# Nanobody mutations at the interface with glutathione S-transferase GstA

The target is glutathione S-transferase GstA from Enterobacteriaceae.

Target sequence: MRSWRRKLQYIDESLQDKQWLNGHRFTIADGYLFTVLRWAYAVKLNMEGYRHIEAWMKHIAARPSVAAALEAEGLK

Starting nanobody sequence: DVQLVESGGGLVQPGGSLRLSCAASGRTDSISVMGWFRQAPGKEREFIGAINLLLRITLYAVSEKGRFTISRDNSKNTLYLQMNSLRPEDTAVYYCAASDRLFITTRAEDYDYWGQGTLVTVSS

Predicted complex (target, then binder):
């Protein structure tokens, strides 16, 4: 929990003026981080207050390829 | 706008089971979270559980662990609450709620859309 709070703050600040991690387009880095953060959320890590992460995750989750992948894996 | 309509409430004996339904209609494409609350007479609305529709993650209140199950119909905008081993203290009006925020919250004031509620009475 403590370690995750510091990491989430860093990521959130890094996303402040970006739609994607590199700033320009969706890459494998975005896919990887999304998977890690979704897993952290699934194990009840508190994600409230990280508004840039929230916007970024909504954007990624709405991509048809990501939505299809989540559906196919049955992840909860 | 989004409309939520609960159904399935009624009178049930202690130890019994009941399944509630919540049908969502309208502009449901903006909804990220759907969940269940309940309100007993003279009490605040109590969070039961919710599902994140985008991330496909379910969160339950600790107090309801093991007795209640949230599920949904993937082909329909319908959320279910399966309640087992019901007790008189489960008597309440049960509400369906929805939010466009990505992450599940347990605070009623963070939900933008609410159904009218369905009464569940657990009594002999």
């Amino acid at each position: 929990m403590r370690s995750w709070r510091r990491k989430l703050q860093y990521i959130d600040e890094s996303l402040q003026d970006k739609q994607w991690l590199n700033g320009h387009r969706f890459t494998i880095a975005d896919g990887y981080l999304f998977t890690v953060l979704r897993w952290a959320y699934a194990v009840k890590l508190n994600m409230e207050g990280y508004r840039h992460i929230e916007a970024w995750m909504k954007h990624i989750a709405a991509r048809p390829s990501v939505a299809a992948a989540l559906e196919a894996e049955g992840l909860k | 706008d989004v409309q939520l309509v609960e159904s399935g409430g009624g009178l049930v004996q202690p130890g019994g089971s009941l399944r509630l339904s919540c049908a969502a209609s309208g502009r449901t494409d903006s909804i990220s979270v759907m969940g269940w609350f309940r309100q007993a007479p003279g009490k605040e609305r109590e969070f039961i559980g919710a599902i994140n529709l985008l991330l496909r993650i379910t969160l339950y209140a600790v107090s309801e662990k093991g007795r209640f199950t949230i599920s949904r119909d993937n082909s329909k905008n319908t959320l279910y609450l399966q309640m087992n081993s019901l007790r008189p203290e489960d008597t309440a009006v049960y509400y369906c709620a929805a939010s466009d925020r990505l992450f599940i919250t347990t605070r009623a004031e963070d939900y933008d859309y609410w159904g009218q509620g369905t009464l569940v009475t657990v009594s002999s």

All structures and outcomes here come from computed predictions assessed at the binding interface, not from measurements.

## CDR1 and the middle of CDR2

The first mutant combines p.Ser32Lys in CDR1 with p.Asn52Phe in CDR2. In the starting nanobody, which serves as the template, Ser32 only grazes target Lys58, and Asn52 lightly touches target Tyr41. The calculation strongly disfavors the pair and finds no reliable binding arrangement, so the template stays. Both new side chains are much larger and may crowd their surroundings, but their effects cannot be separated.

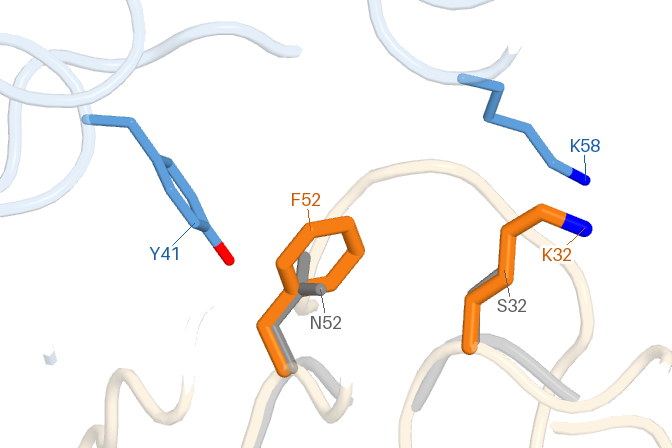
Mutations p.Asn52Phe and p.Ser32Lys are laid onto the template's pose near target Tyr41 and Lys58, with old side chains gray, new ones orange and target residues blue. These views use one predicted model apiece and draw its polar contacts as dashes; some don't hold up in repeat predictions, and the text doesn't count them.

Next come p.Leu55Ser and p.Arg56Tyr. Binder Leu55 rests against target Phe34, Tyr41 and Met57 and makes a backbone hydrogen bond to target Arg38. Binder Arg56 lies along target Leu70 and Glu71, forming a salt bridge with the latter. By the model, this mutant is far less likely to bind. It has no dependable placement, plausibly because serine gives up hydrophobic surface while tyrosine gives up the positive charge.

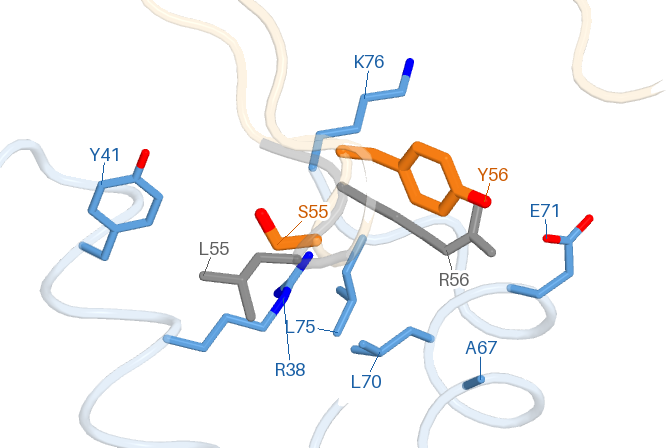
Mutations p.Leu55Ser and p.Arg56Tyr are overlaid on the template's pose, with target Arg38, Tyr41, Leu70 and Glu71 among the residues drawn.

## CDR2 and CDR3 around target Tyr41 and Lys76

Mutation p.Leu59Trp in CDR2 is paired with p.Ile104Pro in CDR3. Binder Leu59 leans on target Lys44, and the backbone of binder Ile104 hydrogen-bonds to target Tyr41. The modelled interaction gets stronger, and this mutant becomes the template.

Trp59 reaches both target Tyr41 and Lys44, while Pro104 has no consistent target contact. Binder Asn52 gains a hydrogen bond to target Tyr41, and binder Arg101 switches its salt bridge from target Glu54 to Glu48. The larger ring might add packing, or proline might stiffen CDR3 in a useful shape; neither mutation can take the credit alone.

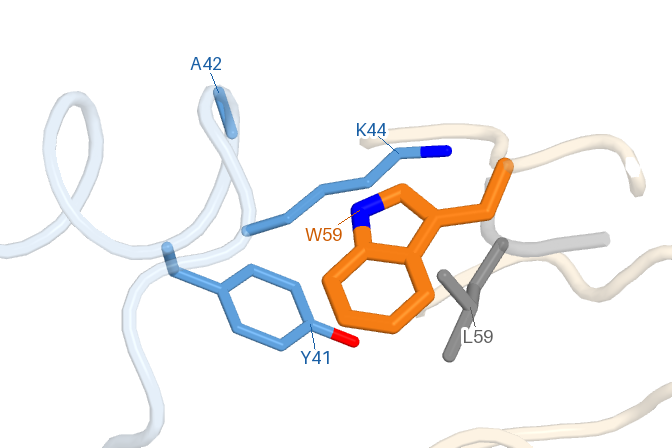
Mutation p.Leu59Trp is shown with target Tyr41, Ala42 and Lys44.

Mutation p.Thr58Leu replaces a CDR2 threonine that has no lasting contact with the target. The calculation favors it, and Leu58 joins the template. The leucine itself only brushes target Lys76, but binder Ile51 now meets target Leu75, and binder Arg56 forms a backbone-to-backbone hydrogen bond with target Lys76. Target Tyr41 gains a hydrogen bond with the backbone of binder Pro104 and loses the one with binder Asn52. The benefit may be indirect, with CDR2 settling against the end of the target chain.

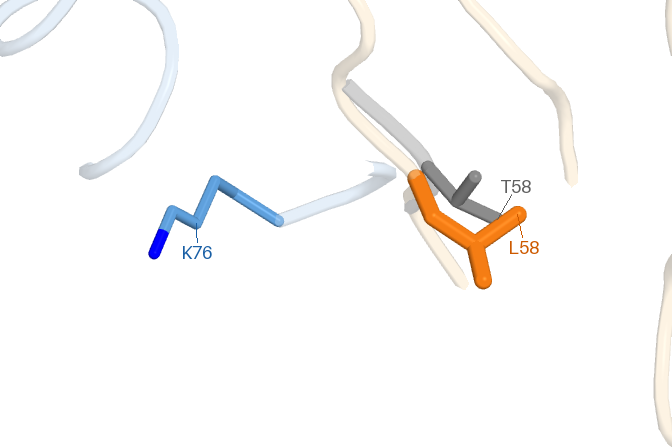
Mutation p.Thr58Leu appears beside target Lys76.

In CDR3, p.Phe103Ile changes a residue that sits against target Tyr41, Met47, Glu54 and Met57. The modelled interaction gets weaker, so Phe103 stays. Ile103 touches only target Met47 and Glu48. Several CDR2 contacts appear, but target Tyr41 loses its packing with binder Asn52 and Trp59 and its hydrogen bond with binder Pro104. A shorter, branched side chain probably cannot span the surface that the ring covers.

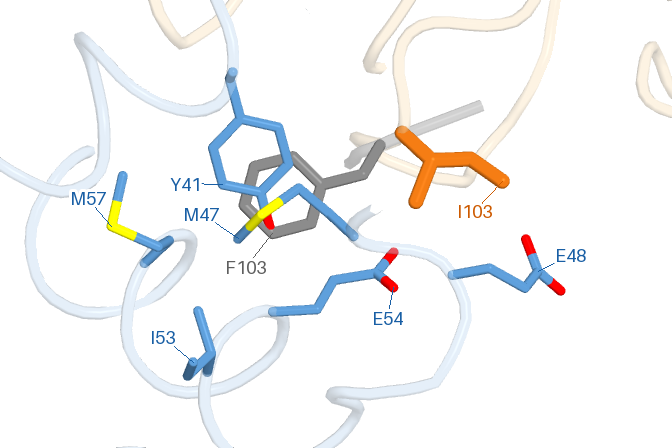
Mutation p.Phe103Ile is drawn among target Tyr41, Met47, Glu48, Ile53, Glu54 and Met57.

Mutation p.Trp59Leu restores the starting residue where tryptophan contacts target Tyr41 and Lys44. This mutant is more likely to bind, by the model, and becomes the template, keeping Leu58 and Pro104. Leu59 holds both contacts and adds target Ala42. Binder Asn52 regains its hydrogen bond to target Tyr41, binder Leu55 meets target Met57, and the backbone of binder Arg56 bonds to target Arg38.

Leucine seems to let the loop seat more closely. Tryptophan arrived as half of a favored pair, which shows why mutations made together are worth testing separately.

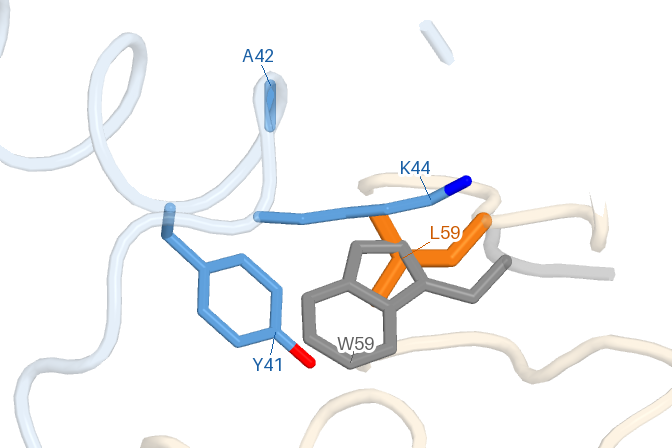
Mutation p.Trp59Leu is seen with target Tyr41, Ala42 and Lys44.

With p.Pro104Gly, the change falls on a residue whose backbone hydrogen-bonds to target Tyr41. The calculation disfavors it, and proline is retained. Gly104 only skims target Tyr41 and Glu48, while binder Ile57, Leu59 and Phe103 lose their packing against target Lys76, Ala42 and Glu48, respectively. Proline restricts the backbone and glycine frees it, so a looser CDR3 is a likely cause.

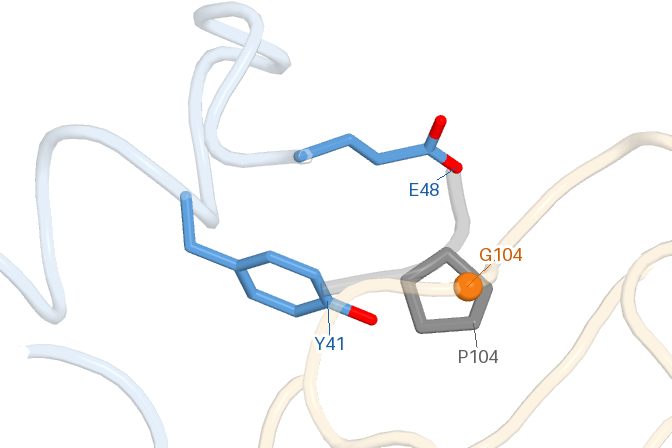
Mutation p.Pro104Gly is shown near target Tyr41 and Glu48.

## Loop contacts with the target's helices

Mutation p.Phe103Leu replaces the ring that, in the present template, touches target Tyr41, Met47, Glu48, Ile53, Glu54 and Met57. The modelled interaction gets much weaker, and the template is unchanged. No trustworthy complex emerges. Leucine is hydrophobic too, which suggests that the site needs the breadth and flat shape of phenylalanine as well.

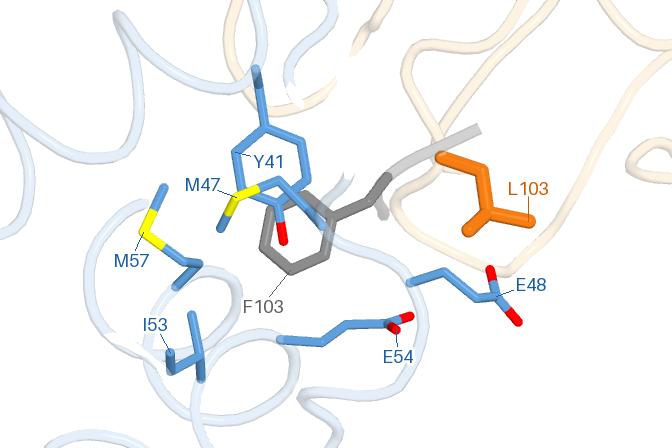
Mutation p.Phe103Leu appears with target Tyr41, Met47, Glu48, Ile53, Glu54 and Met57.

Mutation p.Arg56Gly acts on the arginine that lies against target Leu70, pairs with target Glu71 and bonds through its backbone to target Arg38 and Lys76. The calculation strongly disfavors the mutant and cannot position it with confidence. Glycine offers neither charge nor side-chain packing, and its flexibility may unsettle the backbone hydrogen bonds too.

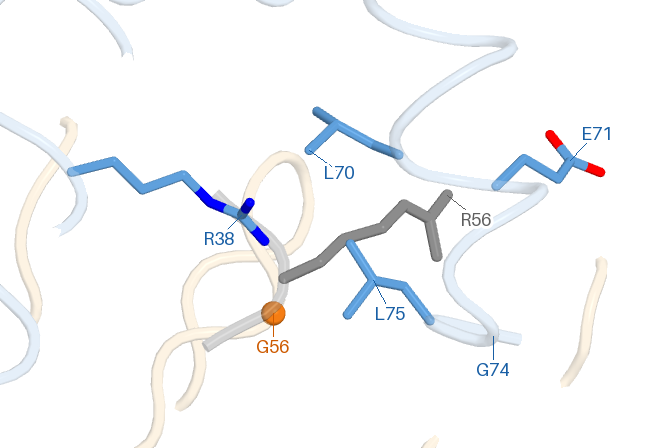
Mutation p.Arg56Gly is drawn with target Arg38, Leu70, Glu71, Gly74 and Leu75.

The next mutant carries p.Leu55Ile and p.Leu58Asp. Binder Leu55 nestles among target Phe34, Arg38, Tyr41 and Met57, and binder Leu58 now rests on target Leu75. Binding is far less likely, by the model, and both leucines stay. The bound arrangement is uncertain. Isoleucine branches closer to the backbone and may fit poorly, while aspartate brings a charge to a nonpolar contact; either or both could be responsible.

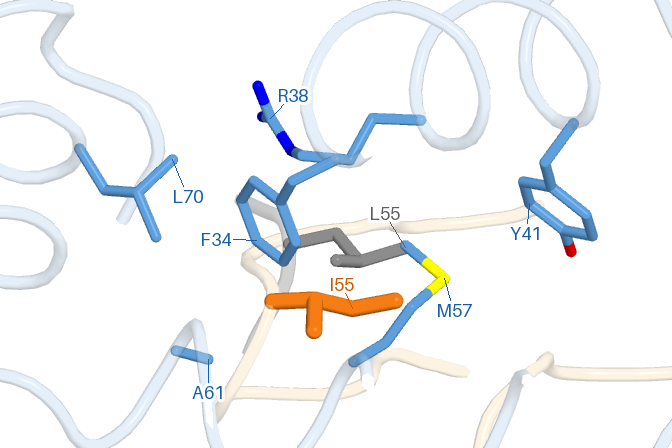
Mutation p.Leu55Ile is shown among target Phe34, Arg38, Tyr41, Met57, Ala61 and Leu70.

In CDR1, p.Ser32Thr adds a methyl group to the serine that grazes target Lys58. The modelled interaction is essentially unchanged, and the template keeps serine. Thr32 makes the same glancing contact, although binder Leu55 no longer packs against target Arg38. This peripheral position appears to accept a small, chemically similar residue without gaining from it.

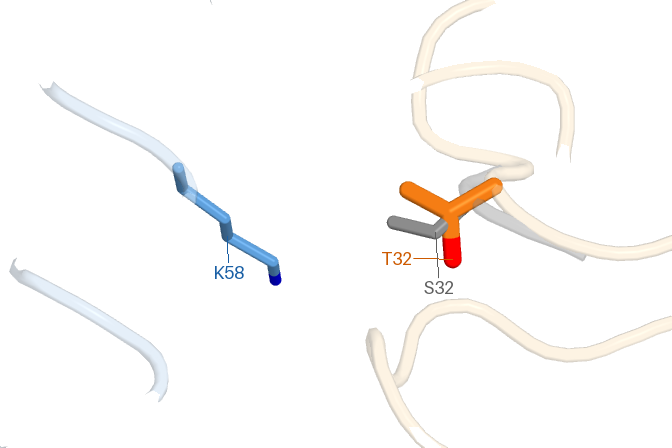
Mutation p.Ser32Thr is seen beside target Lys58.

Mutation p.Asn52Val changes a residue that both touches and hydrogen-bonds to target Tyr41. It is heavily disfavored by the calculation. Val52 still touches the tyrosine, but its side chain cannot form a hydrogen bond. Binder Leu55 loses its packing and binder Arg56 its backbone bond with target Arg38, and binder Ile57 leaves target Lys76. A new salt bridge between binder Arg107 and target Glu48 does not compensate. Asparagine's shape and polar amide probably help to hold the surrounding loop in place.

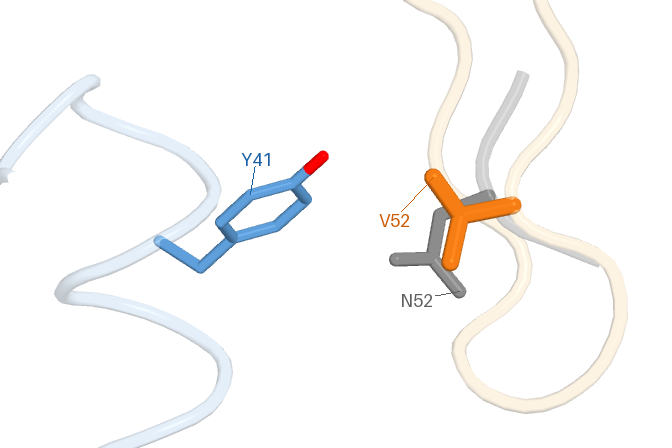
Mutation p.Asn52Val is drawn next to target Tyr41.

Mutation p.Leu55Glu alters, on its own, the leucine lying among target Phe34, Arg38, Tyr41 and Met57. The model rates this mutant much less likely to bind and gives it no convincing placement. Although target Arg38 could offer an opposite charge, the patch is largely nonpolar, and stripping water from a carboxylate there is probably costly.

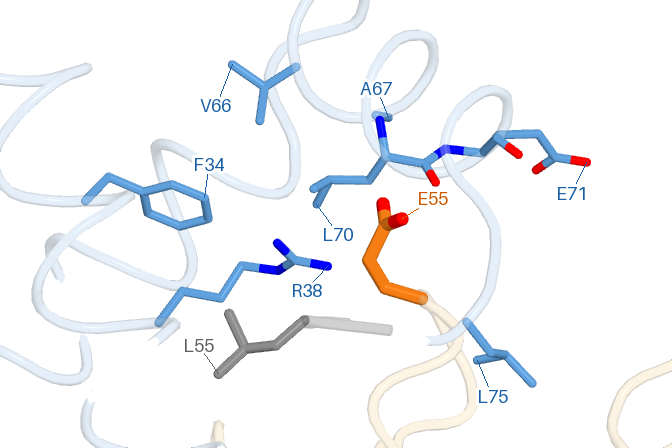
Mutation p.Leu55Glu is laid onto the template's pose, with target Phe34, Arg38, Leu70 and Glu71 among the residues drawn.

Mutation p.Phe103Val returns to the ring cradled by target Tyr41, Met47, Met57 and their neighbors. The modelled interaction becomes far weaker, with no well-defined complex. Valine, leucine and isoleucine all fall short of phenylalanine, consistent with a need for a broad aromatic surface. The contacts do not explain why isoleucine costs less, and it is tested on a different template.

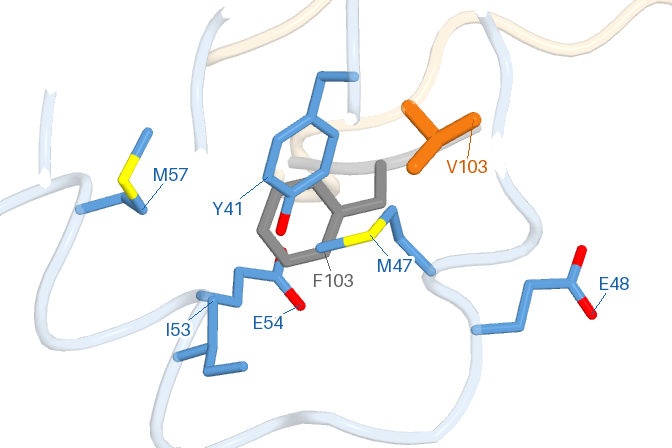
Mutation p.Phe103Val is shown with target Tyr41, Met47, Glu48, Ile53, Glu54 and Met57.

## CDR2 on either side of Leu55 and Arg56

Mutation p.Leu54Tyr replaces a leucine that only lightly touches target Ala61 and Leu70 in this template. The calculation disfavors it by a wide margin and yields no reliable binding geometry. Such faint contacts do not account for so large an effect, though the long, rigid ring may lack room or alter the turn of the loop.

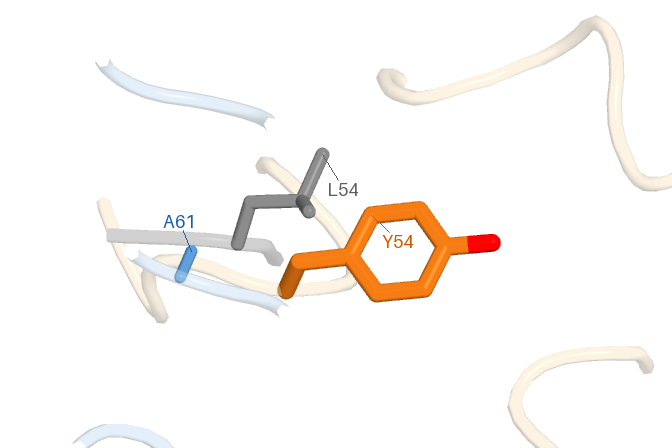
Mutation p.Leu54Tyr appears near target Ala61.

Another mutant joins p.Leu54Lys to p.Leu59Val. Binder Leu54 skims target Ala61 and Leu70, while binder Leu59 covers target Tyr41, Ala42 and Lys44. The pair is less likely to bind, by the model, and is not kept. Lys54 preserves the same light contacts, but Val59 reaches only target Lys44. Binder Ile57 also loses target Lys76, and binder Phe103 loses target Glu48 and Ile53. Valine's shorter reach is a plausible cause, although lysine may contribute.

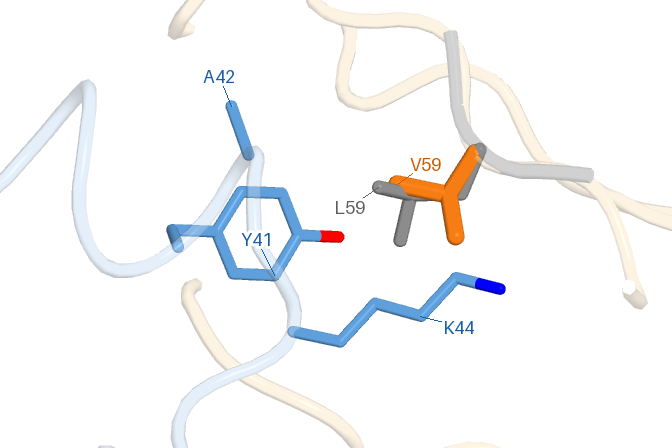
Mutation p.Leu59Val is drawn with target Tyr41, Ala42 and Lys44.

Mutations p.Asn52Ile and p.Leu59Asp change two neighbors of target Tyr41: Asn52 hydrogen-bonds to it, and Leu59 spans it together with target Ala42 and Lys44. The modelled interaction weakens sharply. Ile52 touches the tyrosine without a hydrogen bond, and Asp59 trades packing for a salt bridge to target Lys44. Binder Leu55 and Ile57 lose packing against target Tyr41 and Ala42, respectively, and binder Arg56 loses its backbone bond to target Lys76. The new charge pair apparently cannot offset a poorer fit across CDR2.

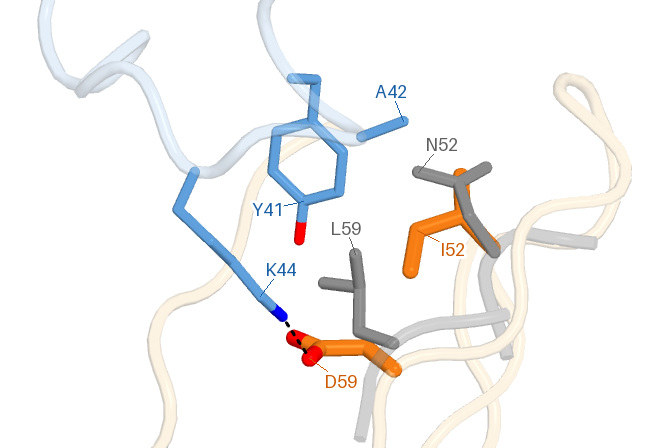
Mutations p.Leu59Asp and p.Asn52Ile are shown with target Tyr41, Ala42 and Lys44.

Mutation p.Ile51Gln puts a polar amide in place of the isoleucine resting on target Leu75. The calculation disfavors it, so Ile51 remains. Gln51 has no persistent target contact. Binder Leu55 loses its packing with target Arg38, and target Lys76 loses both its backbone bond with binder Arg56 and its packing with binder Ile57. A hydrophobic residue here probably helps to hold the end of the target chain against CDR2.

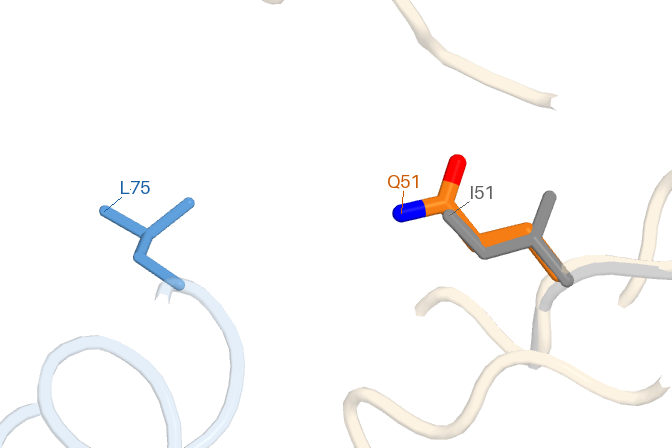
Mutation p.Ile51Gln is seen beside target Leu75.

Mutation p.Asn52Asp comes with p.Leu59Tyr, again replacing the asparagine bonded to target Tyr41 and the leucine lying across target Tyr41, Ala42 and Lys44. By the model, this mutant is far less likely to bind, and the template stands. Its placement is too uncertain for contacts to be read. Aspartate keeps asparagine's shape but adds a charge and loses a hydrogen-bond donor, while tyrosine may fit less snugly than leucine; their shares of the effect are unknown.

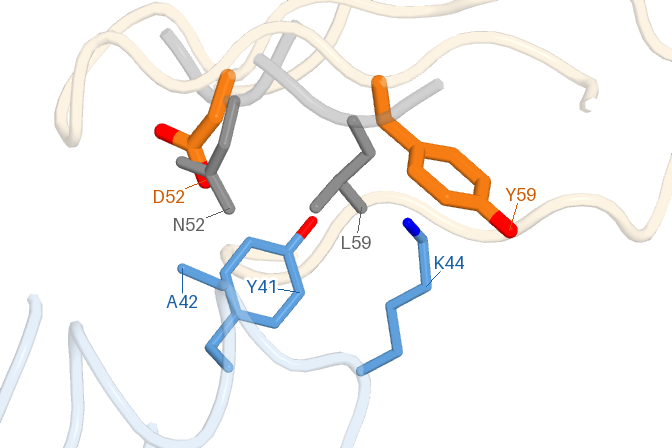
Mutations p.Leu59Tyr and p.Asn52Asp appear with target Tyr41, Ala42 and Lys44.

## The whole interface

The best design of the series is the template formed by p.Trp59Leu, which differs from the start only by p.Thr58Leu and p.Ile104Pro. The calculation strongly favors it over the starting nanobody, and its interface is predicted with moderate confidence.

Final nanobody sequence: DVQLVESGGGLVQPGGSLRLSCAASGRTDSISVMGWFRQAPGKEREFIGAINLLLRILLYAVSEKGRFTISRDNSKNTLYLQMNSLRPEDTAVYYCAASDRLFPTTRAEDYDYWGQGTLVTVSS

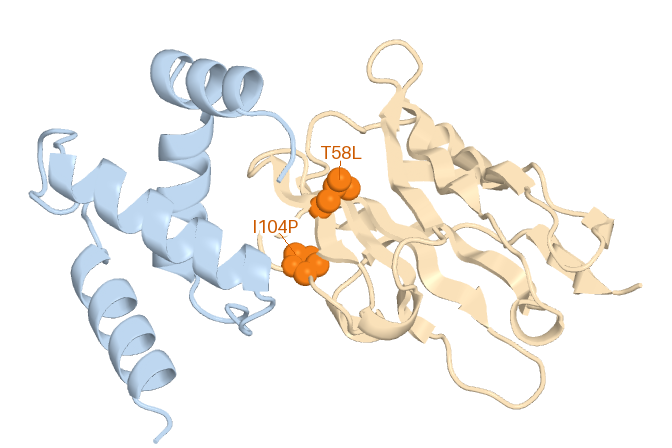
The whole final complex is shown with the target pale blue, the binder pale orange and the side chains that differ from the start as orange spheres.

The predictions favor a binder that surrounds target Tyr41 with CDR2 and CDR3. Its hydrophobic core is a leucine at binder position 55, against target Phe34, Tyr41 and Met57, and a phenylalanine at 103, reaching from target Tyr41 and Met47 to Met57. Two polar residues accompany them: asparagine at 52, hydrogen-bonded to target Tyr41, and arginine at 56, paired with target Glu71.

Around this core, the model prefers hydrophobic binder residues Ile51 and Leu58 against target Leu75, a medium-sized leucine at 59, and proline over glycine at 104. Binder Ile57, Asp100, Arg101 and Leu102 also contact the target, but no mutant tests them.

The predictions argue against aliphatic replacements for binder Phe103, a negative charge at 55, glycine at 56, valine at 52 and glutamine at 51. They also advise care with bulk at lightly touching positions such as 54, where sparse contact does not imply spare room. Mutants that gain a salt bridge while giving up close packing and hydrogen bonds are disfavored, so the computed preference is for changes that keep both loops seated around target Tyr41.